Q: How can a binder grip a site that combines a strand's backbone, a helix face of small side chains, and charges of both signs? The target is bacterial Stage V sporulation protein S: MEMLKVSANSNPKSVAGALAAVLREEGSAELQSVGAGAVNQAVKAIAIVRGFVAPNGMDLITIPAFVEIEIGGEERTAIKFIIEQR

The starting design is a 94-residue minibinder: GYLLVTPRTTFEGEEIVRSARFEEEEAPGVDTIDFELEVNGKTYSFRPSIVFSKKKGSDEVSLRAFSVKVFDENGEEVFDELYESTDNVTVIPE

Co-folded model of the target and the binder:
């Protein structure tokens, strides 16, 4: 039930570290990304996190979804990544 | 509300500390500013990254990661450390 925001300038390794911490504590997590650059960094973070949590015996799945959010009074389409254990 | 965030890292034998204030409502979208420092006679660019998570349906945010990339004067990445614990970051609500 924890969400992490990812931007085009996010460090994928840092996001992956944060994602691993949430997964170890909660068992699932969400990433939210707006725009192609943020999506790229989110996907990289998801790929990296598999290595971080493999020693914990976690096998992850990722479900992308469109969501509408509001930024500065404007509606924006974002991509949410739901990360769960298989 | 504001969070006073004080990350600490060690680079080339020097402890680097730089505090920043973030609006609690804007976490996890932390606004980080790259900075330059001279360490052991050489100039480096530091790129910090602080990552929070937010519990859905709540104002609660949690610090999850802190990392620092360092680039030399030629723009080459020479340091990339990730800290998954709060040992290297102090967060104080204001």

A: Every structure and binding effect discussed here is computed rather than measured.

Q: The first candidate edits the binder with arginine in place of Ser53, phenylalanine in place of Arg64 and tyrosine in place of Leu82. Ser53 hydrogen-bonds to target Glu2, Arg64 pairs with target Glu2 and Glu25, and Leu82 rests against target Lys13, Ser14 and Phe52. Does the binder become less sticky?

A: Yes, far less sticky in the prediction, with no reliable placement. Lost polar bonds may contribute, but no edit is isolated.

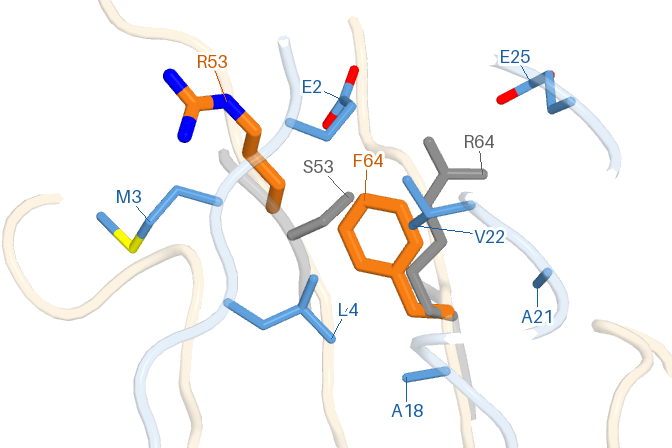
Arginine in place of Ser53 and phenylalanine in place of Arg64, overlaid on the earlier pose near target Glu2 and Glu25, with old side chains gray, new ones orange and target residues blue. Dashes in these pictures mark polar contacts in a single prediction; the text counts only contacts that most of the models share.

Q: Take tyrosine in place of Lys55, which grazes target Met1 and Glu2, and lysine in place of Glu84, which forms a salt bridge with target Arg24. Harmful or helpful?

A: Very harmful, the predictions suggest. No clear complex emerges, perhaps partly because attraction to target Arg24 becomes repulsion.

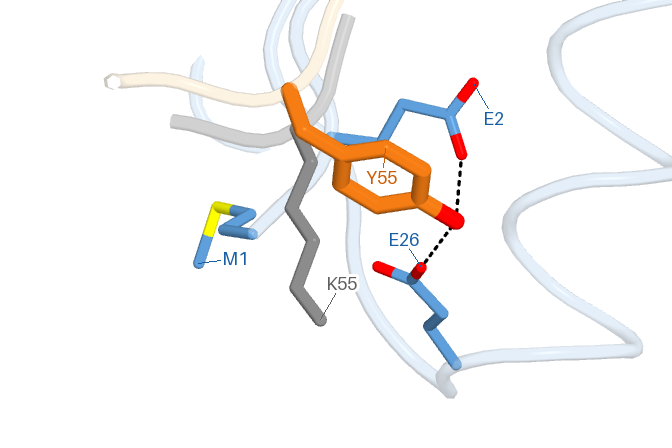
Tyrosine in place of Lys55, near target Met1, Glu2 and Glu26.

Q: Consider glutamine in place of Lys54, serine in place of the salt-bridging Arg64 and methionine in place of Asp80. Lys54 bonds backbone to backbone with target Met3, and Asp80 brushes target Asn11 and Lys13. Would ordering this give me a better binder?

A: No, a far worse one is expected, with an uncertain position. Serine cannot replace arginine's charge, which may matter.

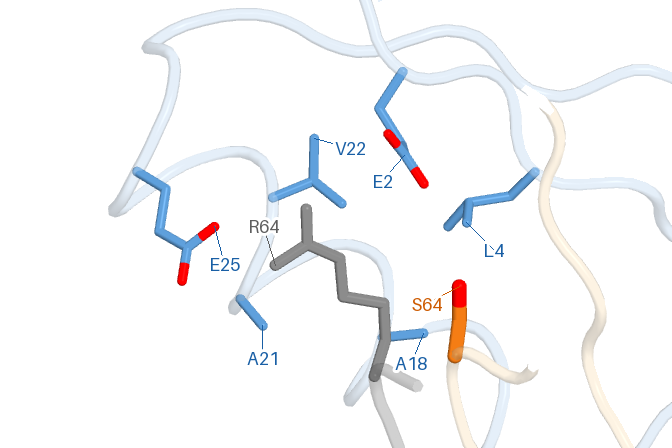
Serine in place of Arg64, near target Glu2, Val22 and Glu25.

Q: Next come tyrosine in place of Ser53, which touches target Glu2 and Leu4, and asparagine in place of Lys56, a loop residue bonded to target Met1 and Glu30. Does this bind more or less avidly?

A: Far less avidly, as modelled, and without a dependable pose. Tyrosine may crowd the target strand, while asparagine gives up a salt bridge.

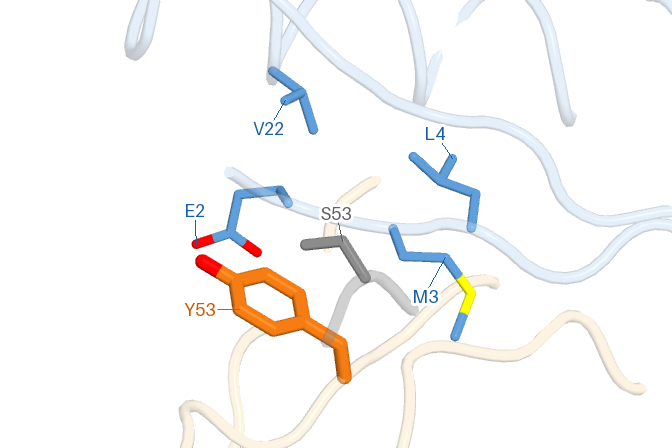
Tyrosine in place of Ser53, overlaid on the earlier pose near target Glu2 and Leu4.

Q: What about leucine in place of Val51, arginine in place of Lys69 and tyrosine in place of Leu82? Val51 lies against target Ser14 and Ala18, Lys69 skims target Asn11, and Leu82 meets target Phe52. Does the binder attach better?

A: No, it is predicted to attach less well. Its placement is unresolved, so crowding against the target helices is only a guess.

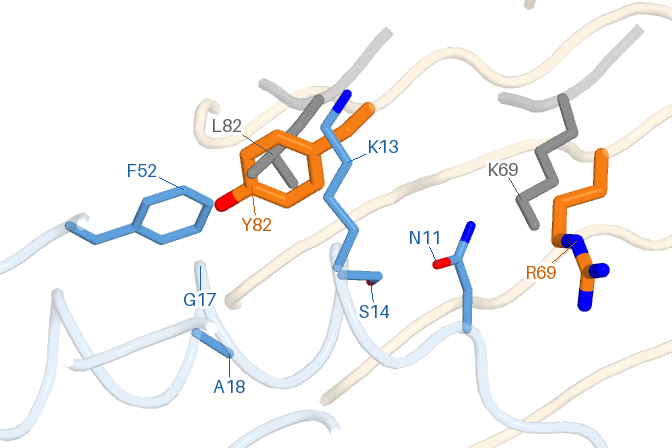
Tyrosine in place of Leu82 and arginine in place of Lys69, near target Asn11, Lys13 and Phe52.

Q: How does engagement change with valine in place of Ala65, which touches target Ala18, and alanine in place of Glu84, the partner of target Arg24?

A: Computed engagement weakens greatly, leaving no convincing pose. Branched valine may not fit against the helix, and alanine cannot keep the salt bridge.

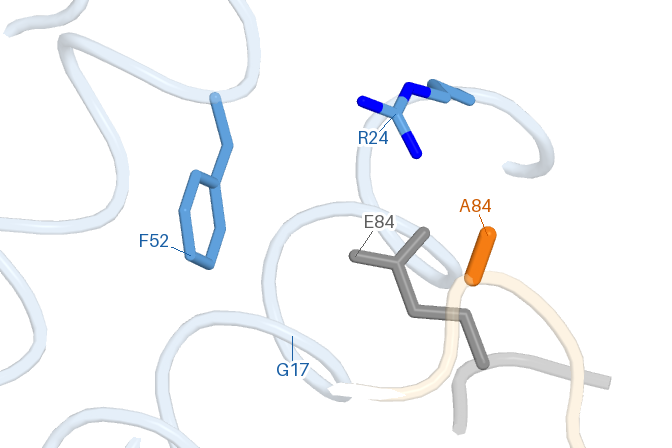
Alanine in place of Glu84, overlaid on the earlier pose near target Arg24.

Q: Suppose glutamate goes in place of both Arg47, which has no steady target contact, and Lys69, which skims target Asn11. Is the binder less sticky?

A: No, it is predicted to be stickier, and both edits enter the best design so far. Binder Glu69 hydrogen-bonds to target Asn11, whose amide suits a carboxylate partner. That may explain the gain, though binder Glu47 could contribute.

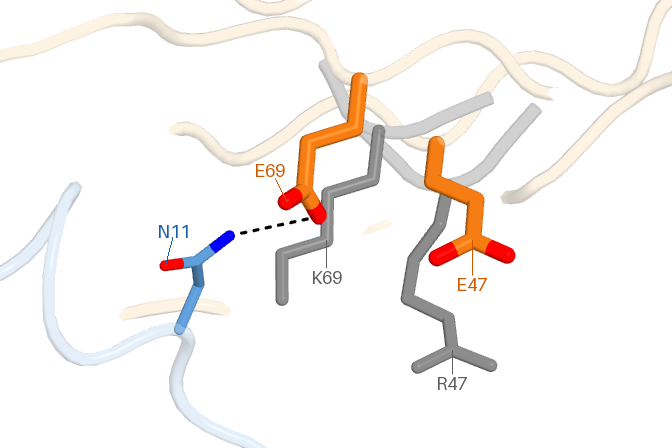
Glutamate in place of Lys69 and Arg47, with target Asn11.

Q: Is lysine in place of Glu23, with proline in place of Ser85, harmful or helpful? Neither original residue steadily touches the target.

A: Neither, according to the predictions, so the pair is not kept. The replacements also make no lasting contact, which may be why.

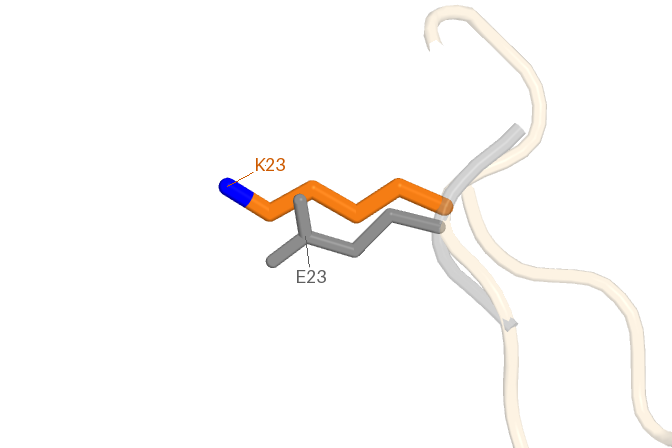
Lysine in place of Glu23, with no target residue close enough to draw.

Q: Another candidate has glutamine in place of Glu26, leucine in place of Ser53 and histidine in place of Lys54. The originals respectively graze target Lys5, bond to target Glu2 and pair with target Met3. Would this be a better binder to order?

A: No, a far worse one by prediction, with no settled pose. Like arginine and tyrosine, leucine is bulkier than serine, hinting that binder position 53 needs something small.

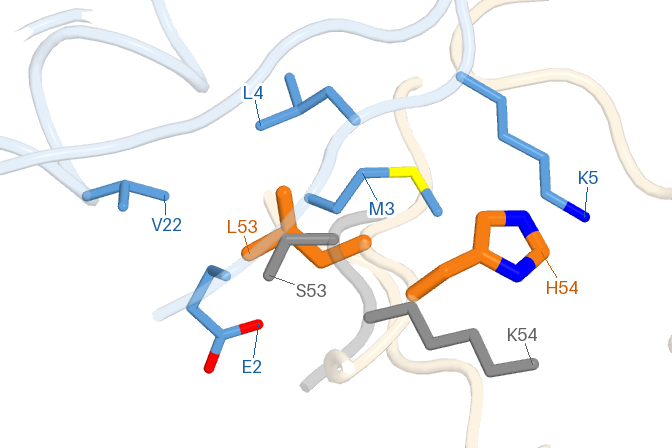
Leucine in place of Ser53 and histidine in place of Lys54, near target Glu2, Met3 and Leu4.

Q: With arginine in place of both Val51, beside target Ser14 and Ala18, and Glu69, bonded to target Asn11, is binding more or less avid?

A: Far less avid, as computed, with no trustworthy placement. Arginine plausibly crowds the helix at the first position and loses a hydrogen-bond acceptor at the second.

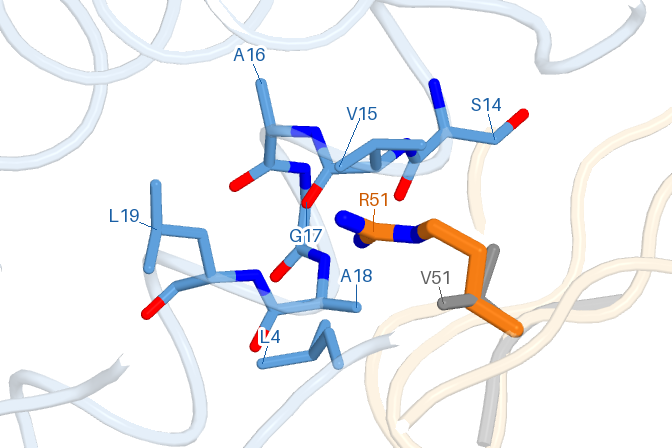
Arginine in place of Val51, overlaid on the earlier pose near target Ser14 and Ala18.

Q: Now take glutamate in place of Pro48, proline in place of Lys56 and alanine in place of Glu84. Pro48 has no stable contact, Lys56 holds target Met1 and Glu30, and Glu84 pairs with target Arg24. Does attachment improve?

A: No, predicted attachment is far poorer, and the pose is unclear. Losing the salt bridges may hurt, and proline also lacks a backbone hydrogen to donate.

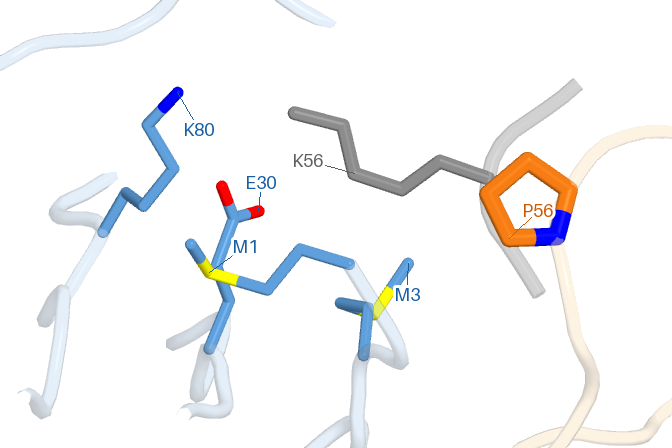
Proline in place of Lys56, near target Met1 and Glu30.

Q: What happens to engagement with tryptophan in place of Gly29, a loop residue brushing target Lys5, and glutamine in place of Lys54, the backbone partner of target Met3?

A: It weakens in the model. Tryptophan lies against target Lys5, Val6 and Ser7, and glutamine keeps the backbone bond, so the contacts do not explain the loss.

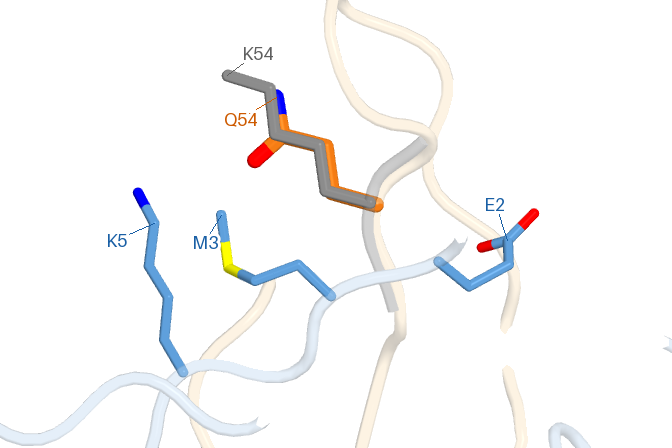
Glutamine in place of Lys54, near target Met3 and Lys5.

Q: Consider aspartate in place of Ser49, tyrosine in place of Val51 and proline in place of Lys55, all on one strand. Ser49 grazes target Asn11 and Ser14, Val51 meets target Ser14 and Ala18, and Lys55 brushes target Met1 and Glu2. Is this less sticky?

A: Yes, far less by prediction, with no credible docking. Tyrosine may be too large, and proline may distort the strand.

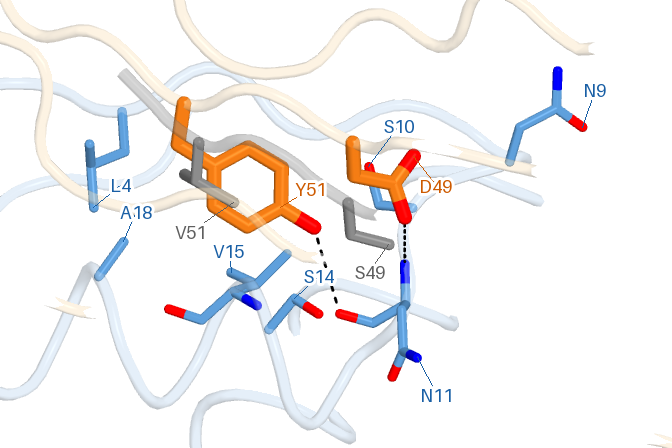
Tyrosine in place of Val51 and aspartate in place of Ser49, near target Asn11, Ser14 and Ala18.

Q: And glutamate in place of Lys54, paired with target Met3, plus phenylalanine in place of Leu82, which contacts target Lys13 and Phe52: harmful or helpful?

A: Harmful, the model suggests. Glutamate keeps the backbone bond and adds a salt bridge to target Lys5, while phenylalanine shifts to target Ser14 and Gly17. Losing leucine's packing may outweigh the new bridge.

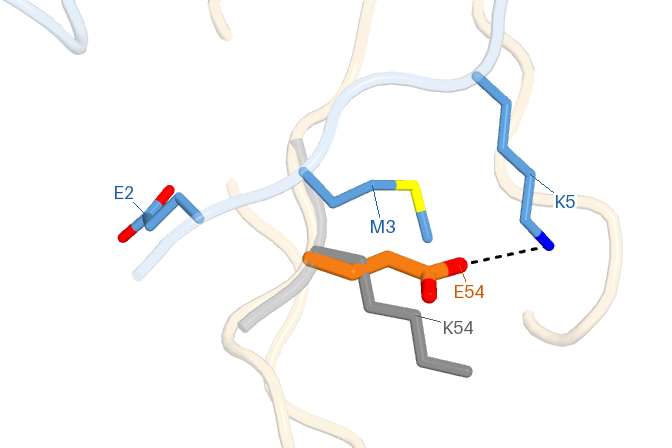
Glutamate in place of Lys54, near target Met3 and Lys5.

Q: Would ordering asparagine in place of both Asp31 and Asp34, strand residues without steady target contacts, give me a better binder?

A: Yes, a far better one is predicted, and both edits are kept. Neither asparagine steadily touches the target, though binder Arg64 gains contact with target Ala21. The contacts hardly explain so large a gain, which might reflect reduced negative charge.

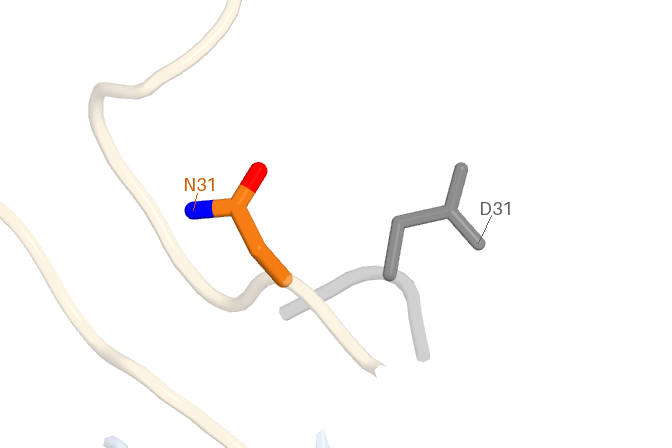
Asparagine in place of Asp31, with no target residue close enough to draw.

Q: Next are glycine in place of Lys55, now making a backbone hydrogen bond to target Glu2, and leucine in place of Ala65, which sits against target Gly17 and Ala18. Does this bind more or less avidly?

A: Far less avidly, as modelled, with no reliable pose. Leucine, like valine earlier, may overfill a tight space, and glycine may loosen the strand.

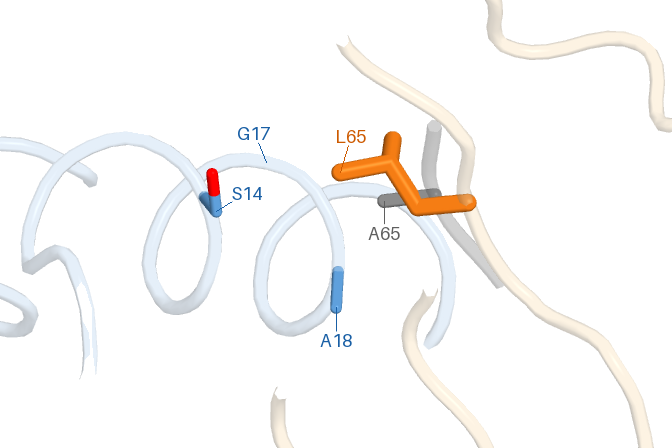
Leucine in place of Ala65, near target Gly17 and Ala18.

Q: Take lysine in place of Glu23, glycine in place of Val51 and leucine in place of Glu77. Only Val51 has steady contacts, with target Ser14 and Ala18. Does the binder attach better?

A: Yes, better attachment is predicted, making this the best design so far. Glycine only grazes target Ala18, but binder Val30 now meets target Ser14 and Val15, and binder Arg64 pairs with target Glu26. Binder Leu82 loses target Lys13. Removing bulk may let the helix settle differently, though glycine's effect is not isolated.

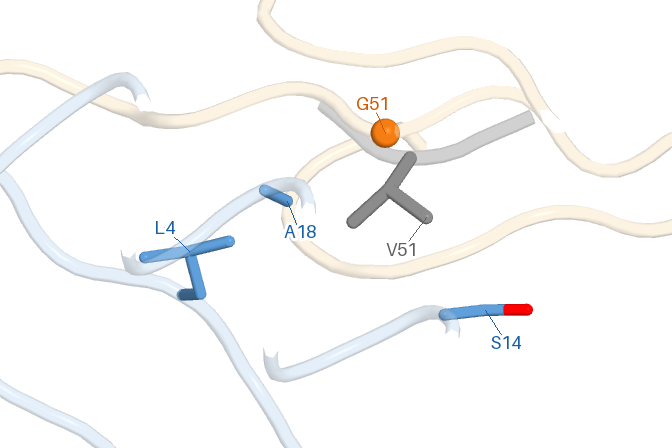
Glycine in place of Val51, near target Leu4, Ser14 and Ala18.

Q: How does engagement respond to glycine in place of Phe52, leucine in place of Glu69 and glutamine in place of Leu82? The binder's Phe52 brushes target Leu4, Glu69 bonds to target Asn11, and Leu82 touches the target's Gly17 and Phe52.

A: Predicted engagement weakens sharply. Glycine grazes target Met3 and Leu4, leucine merely skims target Asn11, and glutamine lies against target Lys13. The lost hydrogen bond and hydrophobic packing are plausible causes.

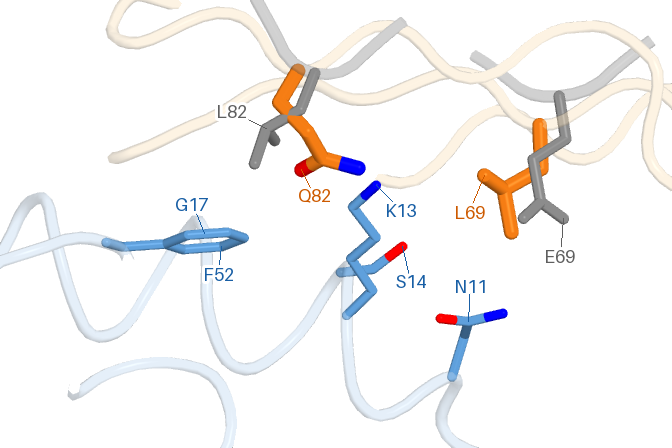
Glutamine in place of Leu82 and leucine in place of Glu69, near target Asn11, Lys13 and Phe52.

Q: Which design is best overall?

A: The binder carrying Lys23, Asn31, Asn34, Glu47, Gly51, Glu69 and Leu77, predicted to bind far better than the start and with a confidently modelled interface: GYLLVTPRTTFEGEEIVRSARFKEEEAPGVNTINFELEVNGKTYSFEPSIGFSKKKGSDEVSLRAFSVEVFDENGELVFDELYESTDNVTVIPE

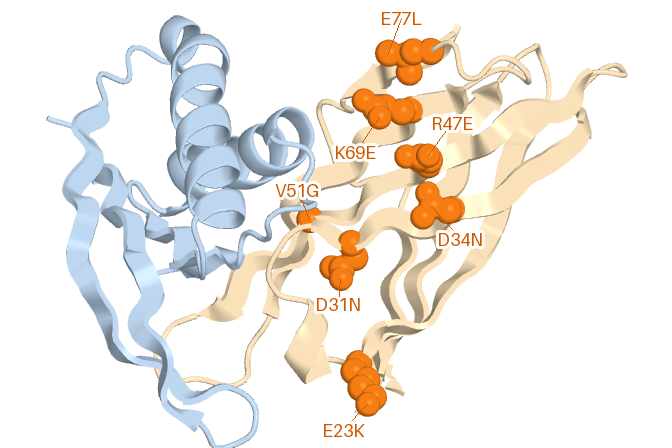
The final complex, with the target pale blue, the binder pale orange and side chains that differ from the start as orange spheres.

Q: What does this target want from a binder?

A: The predictions favor backbone pairing of binder Lys54 and Lys56 with target Met3 and Met1, alongside a small, polar Ser53 bonded to target Glu2. They favor complementary charges: binder Arg64 with target Glu2, Glu25 and Glu26, binder Lys56 with target Glu30, and binder Asp80 with target Lys13. Binder Ser67 and Glu69 supply hydrogen bonds to target Ser14 and Asn11.

Against the target helices, the favored binder has small residues at 51 and 65, with modest hydrophobic ones at 30 and 82. Outside the contact surface, neutral amides at binder positions 31 and 34 are favored as a pair.

Because the edits come in groups, the warnings are inferences: avoid bulk at binder positions 51, 53 and 65, proline in the pairing segment, loss of Arg64's charge, and aromatic or polar replacements for Leu82.